# Shaping an antibody interface against Q10081

The antibody covered a largely helical surface of the target, the protein with UniProt accession Q10081, where nonpolar side chains lay among lysines, arginines and glutamates. All structures and binding outcomes here were computed predictions, and none was tested by experiment.

Target sequence: MSNLEFVYKYFNSLDVKELYDIYLLRTNVFVVEQKCAYPEVDEIDLKCGHLMLRNANGKLVAYARLIPEQQQTVRIGRVVVDPDERKNGYGRKLMLQALETSKQEFSSSKTFVLSSQEYAQPLYRSVGFKKCSDAYLEDGIPHVEMRLEL

Starting heavy and light variable domains: VH: QVQLVQSGAEVKKPGSSVKVSCKASGYTFTSYFMHWVRQAPGQGLEWIGEIDPSDSSTDYNQKFKGRATITADKSTSTAYMELSSLRSEDTAVYYCARNGYNAYDTPFDYWGQGTLVTVSS VL: QIQLTQSPSSLSASVGDRVTITCSASQYITHMYWYQQKPGKAPKAWIYGASELESGVPSRFSGSGSGTDYTLTISSLQPEDFATYYCQQWTSYPLTFGGGTKVEIK

Structure prediction before any mutation:
């Protein structure tokens, strides 16, 4: 049986191995695989929560960052699943946990938002997000804002 | 367990309309986009448009805007595609197809069996 | 809109041949998808994310490429591989397919 473990920490509570694992996963997918030429590591990382999904072997298999915003809003960003772990439903599990963790850690939160590439909308819809903007470009790639209200 | 079952073949006259149905089962209908894709005999695949069944919002290939109408009925878990002002070049197999929910999945993870629409005088 | 150009549109090959199909996009795309279609059947998902095989797809199939240029390769063609293959993108609306490549027995 696989044992999955979610770990949530603010930036200052991450140890160096956790930070290494997070940036390895994010850069391998967003920079290397997707060839998105934008600053992957940014100052938002210093001011947000980091949600990690690890398998029984301790491998980081999925990740998201949780960014508290004004007006009782949490932004979920950098949603990523390890390429070798796709098709296991970890993206959906990660998003459901992101919502639950946000309610626990930001108890006044009632609105959740994210910026989705067009093809990624089905994942976010499966957990209750809806498109709420026209398409806009980020680094030349079409995105839409998506929102979930509690 | 996921199934998409389409209505039967139709023969139509030029200038008329056709409405193809696609009944979904085995999943939560309102949680996934439904798409319509057609294929003329001996030809490739052509995307017509999509619907979000939860709020009925749609997006269409500009080629079909004004002639195609995509709708969904949440109570019966059924999507519809209506094509008006039919011409002989609309003769095709019409497919409904569901998105996968994983960001890295193939966008069209389940397909209906297809509905042949023949437009002839 | 993003145009996908597949080459060749058709080919004849013998069992055991190596077959390469190309798909070129008119602008940068982030992911390429491939479908296999047999006569009288709906298309089947075959390759996703440019290079990942769907469940049940034989290992003789491979996909590669990035940006605007993508390939599907069959290392040793088998009788069940005679079909039409389509590439597809969803980087930008409208969703578009390549024109297809029909693989026939020689």
């Amino acid at each position: 049986m696989s044992n999955l473990e979610f770990v949530y920490k603010y930036f200052n509570s991450l140890d160096v191995k956790e930070l290494y694992d997070i940036y390895l996963l994010r850069t391998n997918v967003f920079v290397v695989e997707q060839k998105c030429a934008y600053p992957e590591v940014d100052e938002i990382d210093l001011k947000c929560g980091h949600l990690m999904l690890r398998n029984a072997n301790g491998k980081l298999v999925a990740y998201a960052r949780l960014i508290p915003e004004q007006q009782q809003t949490v932004r979920i960003g950098r949603v990523v699943v390890d390429p070798d772990e796709r098709k296991n439903g970890y993206g959906r599990k990660l998003m459901l946990q992101a919502l639950e963790t946000s309610k626990q850690e930001f108890s006044s939160s009632k609105t959740f938002v994210l910026s989705s590439q067009e093809y990624a909308q089905p994942l976010y819809r499966s957990v209750g997000f809806k498109k709420c903007s026209d398409a806009y470009l980020e680094d030349g790639i079409p995105h839409v804002e998506m929102r979930l209200e509690l | 367990q996921v199934q998409l079952v389409q209505s039967g073949a139709e023969v139509k006259k030029p200038g008329s309309s056709v409405k193809v149905s696609c009944k979904a089962s085995g999943y939560t209908f309102t949680s996934y986009f439904m798409h319509w894709v057609r294929q003329a005999p001996g030809q490739g695949l052509e995307w017509i448009g999509e619907i979000d069944p939860s709020d009925s919002s749609t997006d269409y290939n500009q080629k079909f805007k004004g002639r195609a109408t995509i709708t969904a009925d949440k109570s019966t878990s059924t999507a519809y595609m209506e094509l008006s002002s039919l011409r002989s070049e609309d003769t095709a197999v019409y497919y409904c197809a569901r998105n996968g929910y994983n960001a890295y999945d193939t966008p069209f993870d389940y397909w209906g069996q297809g509905t042949l629409v023949t437009v002839s005088s | 809109q993003i145009q996908l150009t597949q080459s060749p549109s058709s080919l004849s090959a013998s069992v055991g041949d190596r077959v390469t199909i190309t798909c070129s996009a008119s602008q940068y795309i982030t992911h390429m998808y491939w479908y296999q279609q047999k006569p009288g059947k709906a298309p089947k998902a075959w390759i996703y994310g440019a290079s990942e095989l769907e469940s049940g797809v034989p290992s003789r199939f491979s996909g590669s490429g990035s940006g605007t240029d993508y390939t599907l390769t069959i290392s040793s063609l088998q009788p069940e591989d005679f079909a039409t293959y389509y590439c597809q993108q969803w980087t930008s609306y409208p969703l578009t397919f390549g024109g297809g490549t029909k693989v026939e027995i020689k």

Residues are numbered sequentially along each chain, not by an antibody scheme. Each mutant was built on the best design so far, called the incumbent.

## 1. Heavy N99D and light H31S

The predicted affinity of the heavy N99D, light H31S mutant was lower than that of the starting design. Heavy Asn99 had rested against target Pro122, while light His31 had touched target Gln34 and hydrogen-bonded to target Tyr119. The mutant could not be placed reliably, so its contacts could not show which substitution hurt.

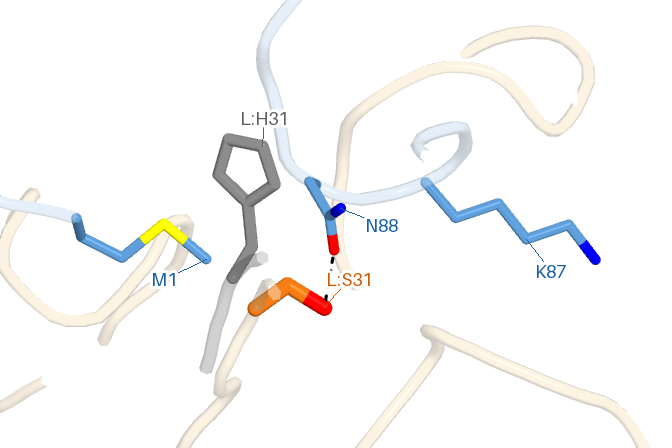
Light H31S near target Met1, Lys87 and Asn88, with the old binder laid onto the new pose, the old side chain gray, the new one orange and target residues blue. In every panel, a dashed line is a polar contact in that particular model; the description keeps to bonds found in a majority of the models.

## 2. Heavy A103K and light T91V

Heavy A103K with light T91V underperformed the incumbent in predicted binding. Heavy Ala103 had contacted target Ala120, and light Thr91 target Pro142, but the mutant had no dependable binding orientation. A charge beside those nonpolar residues may have been costly, although neither substitution was tested alone.

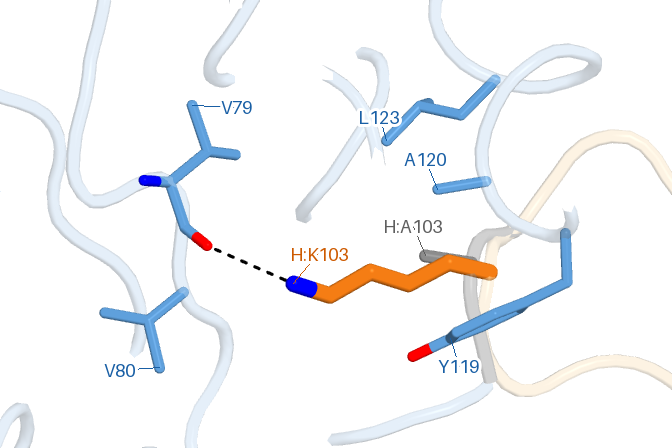
Heavy A103K with target Val79, Val80, Tyr119, Ala120 and Leu123.

## 3. Heavy F33W and heavy N99E

Next to the incumbent, the heavy F33W, N99E mutant was predicted to bind far better, and both substitutions were carried forward. Heavy Trp33 lay against target Arg125, as phenylalanine had. Heavy Glu99 kept the contact with target Pro122 and added a salt bridge to that arginine, which also gained a hydrogen bond from light Tyr93.

An aromatic face and a carboxylate both suit arginine's flat, positive group. That plausibly explained the gain, though the credit belonged to the pair.

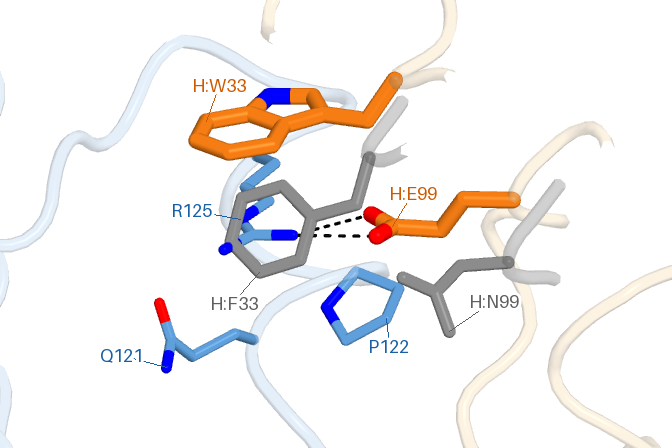
Heavy N99E and F33W with target Gln121, Pro122 and Arg125.

## 4. Heavy A103W

The modelled affinity of heavy A103W was about the same as the incumbent's, so alanine stayed. Alanine had touched target Tyr119 and Ala120. Tryptophan also reached target Val81, Gly91 and Leu123 and hydrogen-bonded to Tyr119. Losses elsewhere, including the hydrogen bond from light Thr30 to target Gln117, may have offset this.

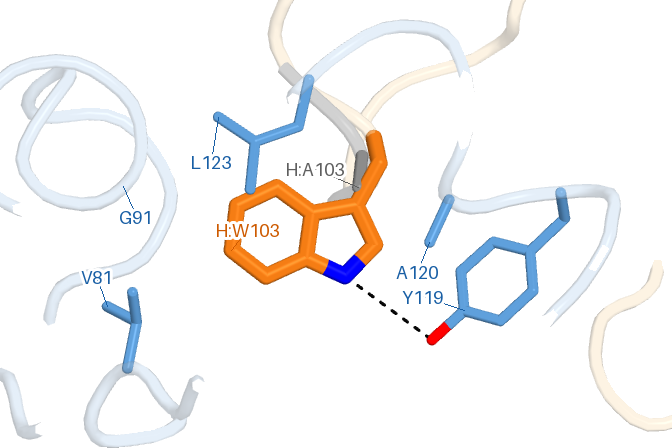
Heavy A103W with target Val81, Gly91, Tyr119, Ala120 and Leu123.

## 5. Heavy A103M

Heavy A103M roughly matched the incumbent in predicted binding and was not kept. Methionine retained alanine's contacts and added target Leu123, but the salt bridge between heavy Asp105 and target Lys87 disappeared. The flexible chain perhaps gained too little packing to come out ahead.

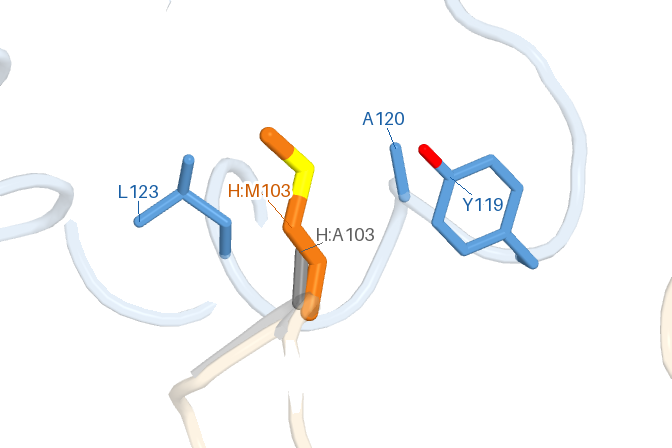
Heavy A103M with target Tyr119, Ala120 and Leu123.

## 6. Heavy D59Q

Next to the incumbent, heavy D59Q was predicted to bind about equally well, and aspartate remained. Its salt bridge to target Lys131 became a hydrogen bond from glutamine, suggesting that a charge was not essential there.

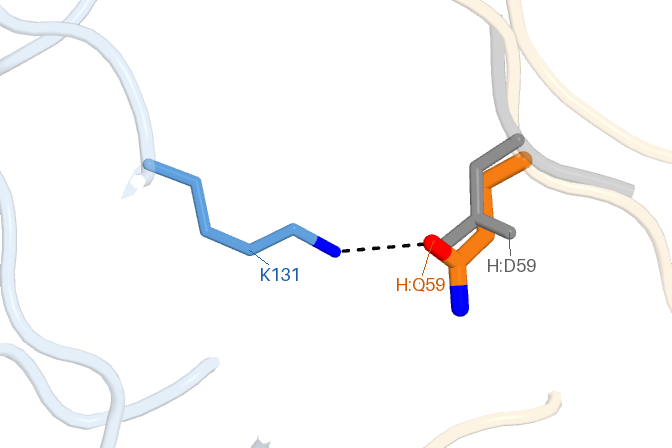
Heavy D59Q with target Lys131.

## 7. Heavy A103F

The computed affinity of heavy A103F was higher, making it the new incumbent. Phenylalanine kept target Tyr119 and Ala120 within reach and extended to target Val79, Val81, Gly91 and Leu123. Neighbouring heavy Tyr104 gained a hydrogen bond to the backbone of target Val81.

Since tryptophan and methionine had brought no clear gain, hydrophobic bulk alone seemed insufficient. A rigid ring of moderate size probably fitted this pocket best.

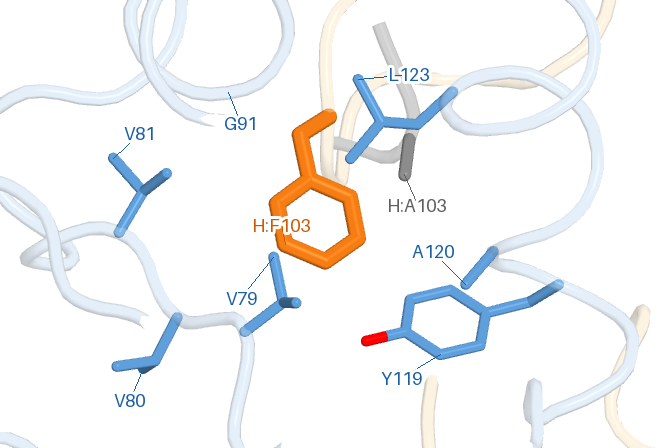
Heavy A103F with target Val79, Val80, Val81, Gly91, Tyr119, Ala120 and Leu123.

## 8. Light E54D

Light E54D fell short of the incumbent in predicted binding. Both acids formed a salt bridge with target Lys87, but in the mutant heavy Phe103 lost contact with target Val79 and Val81. The shorter side chain may have preserved its bridge by shifting the antibody.

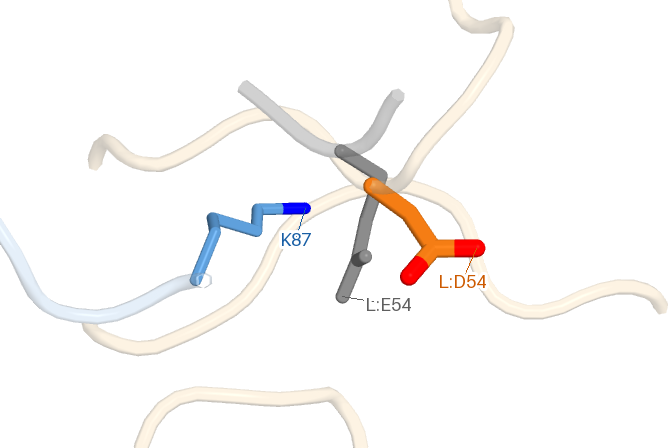
Light E54D with target Lys87.

## 9. Light Y33I

Compared with the incumbent, light Y33I was predicted to bind worse. The tyrosine had only grazed target Tyr119, and isoleucine made no lasting contact. Heavy Phe103 and Tyr104 both lost their packing against target Tyr119, so the light-chain ring may have been supporting their loop, CDR-H3.

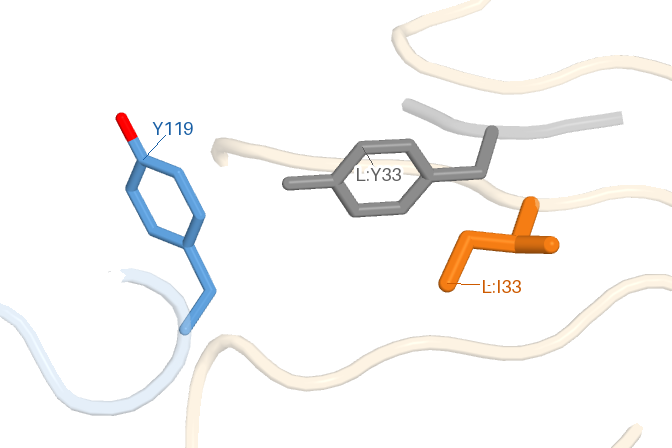
Light Y33I with target Tyr119.

## 10. Light H31Y

The expected affinity of light H31Y was higher than the incumbent's, and the substitution was kept. Histidine had lain against target Gln34 and Tyr119. Tyrosine held both contacts and added hydrogen bonds to target Glu33 and Gln34. Its longer, hydroxyl-tipped side chain apparently reached polar partners without giving up ring packing.

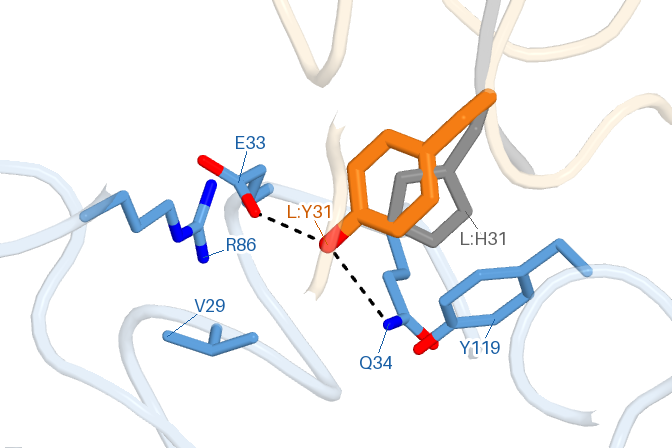
Light H31Y with target Val29, Glu33, Gln34, Arg86 and Tyr119.

## 11. Heavy N102D and light Y28T

Heavy N102D with light Y28T underperformed the incumbent in modelled binding. Heavy Asn102 had lacked a stable partner, and aspartate merely brushed target Lys87. Light Thr28 lost the tyrosine's packing against target Ile141 and its hydrogen bond to the backbone of target Gln34. That loss was a plausible cause, but the two effects were not separated.

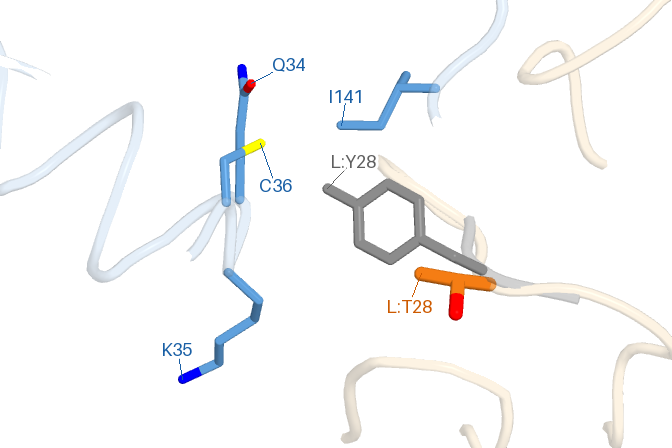
Light Y28T with target Gln34, Lys35, Cys36 and Ile141.

## 12. Heavy N102E and light W90Y

Next to the incumbent, the heavy N102E, light W90Y mutant was predicted to bind slightly better, and it took over. Unlike asparagine, heavy Glu102 lay along target Lys87 and hydrogen-bonded to the backbone of target Lys87 and Gly89. Light Tyr90 preserved tryptophan's contacts with target Glu118, Tyr119 and Pro122. Glutamate's reach may have helped, though either substitution could have supplied the small gain.

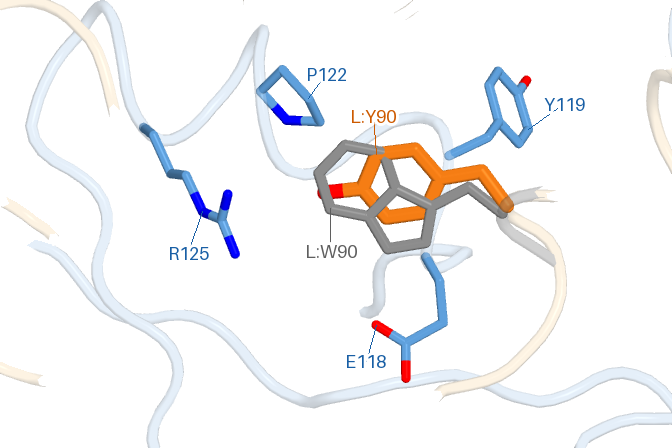
Light W90Y with target Glu118, Tyr119, Pro122 and Arg125.

## 13. Light T91K

The predicted affinity of light T91K was far lower than the incumbent's. Threonine had lightly touched target Glu118 and Pro142. Lysine packed against the proline without forming a salt bridge, while light Tyr90 lost target Glu118 and light Tyr28 lost target Ile141. The long chain may have displaced its neighbours, but the contacts did not fully explain so large a drop.

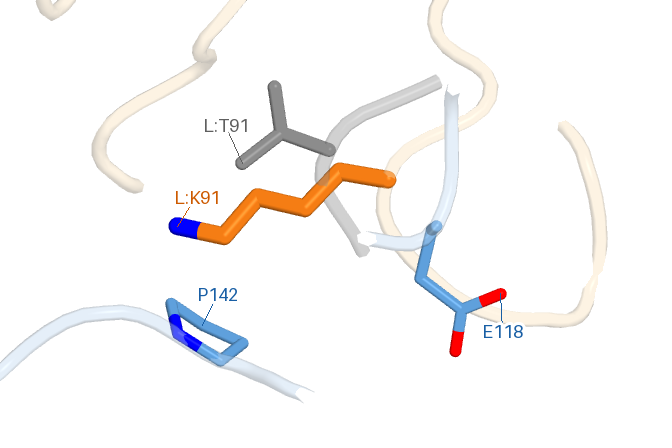
Light T91K with target Glu118 and Pro142.

## 14. Light Y90R

Light Y90R fell far behind the incumbent in predicted binding. Tyrosine had packed against target Glu118, Tyr119 and Pro122 and shared a backbone hydrogen bond with Tyr119, whereas arginine only skimmed the glutamate. The salt bridge from heavy Glu50 to target Arg125 also vanished. The site seemed to need an aromatic ring, and a positive charge near that target arginine may have added repulsion.

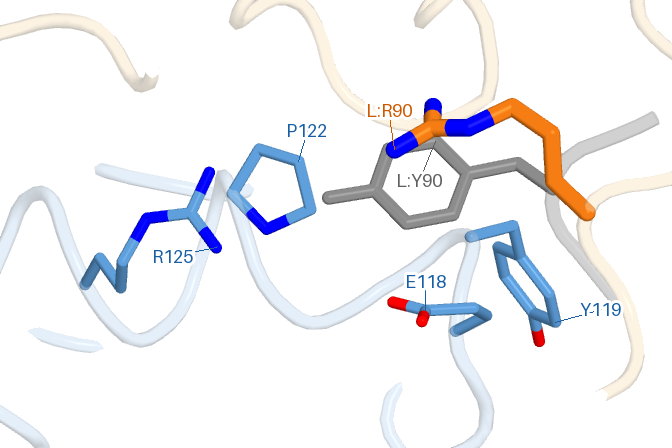
Light Y90R with target Glu118, Tyr119, Pro122 and Arg125.

## The best design and what the target favored

Mutant 12 was the best overall, with a confidently modelled interface and far better predicted binding than the start. It carried heavy F33W, N99E, N102E and A103F, plus light H31Y and W90Y.

Final sequences: VH: QVQLVQSGAEVKKPGSSVKVSCKASGYTFTSYWMHWVRQAPGQGLEWIGEIDPSDSSTDYNQKFKGRATITADKSTSTAYMELSSLRSEDTAVYYCAREGYEFYDTPFDYWGQGTLVTVSS VL: QIQLTQSPSSLSASVGDRVTITCSASQYITYMYWYQQKPGKAPKAWIYGASELESGVPSRFSGSGSGTDYTLTISSLQPEDFATYYCQQYTSYPLTFGGGTKVEIK

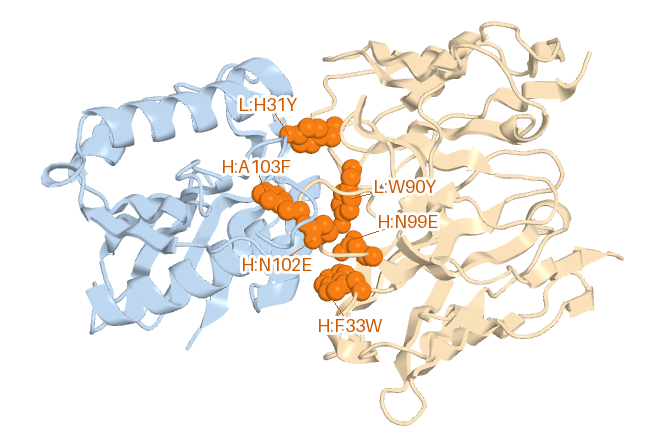
The whole final complex, with the target pale blue, the binder pale orange and side chains that differ from the start as orange spheres.

The predictions favored acids facing the target's basic residues. Heavy Glu50 and Glu99 met target Arg125 alongside the ring of heavy Trp33, and heavy Asp52 and Asp55 met target Lys130. Heavy Glu102, heavy Asp105 and light Glu54 gathered around target Lys87.

They also favored well-fitted rings: phenylalanine at heavy 103 for the nonpolar pocket, tyrosine at light 31 for target Glu33 and Gln34, and tyrosine or tryptophan at light 90. They weighed against positive charges at light 90 and 91, a shorter acid at light 54, and losing the ring at light 33. Less certainly, since each was tested in a pair, they disfavored lysine at heavy 103 and small side chains at light 28 and 31.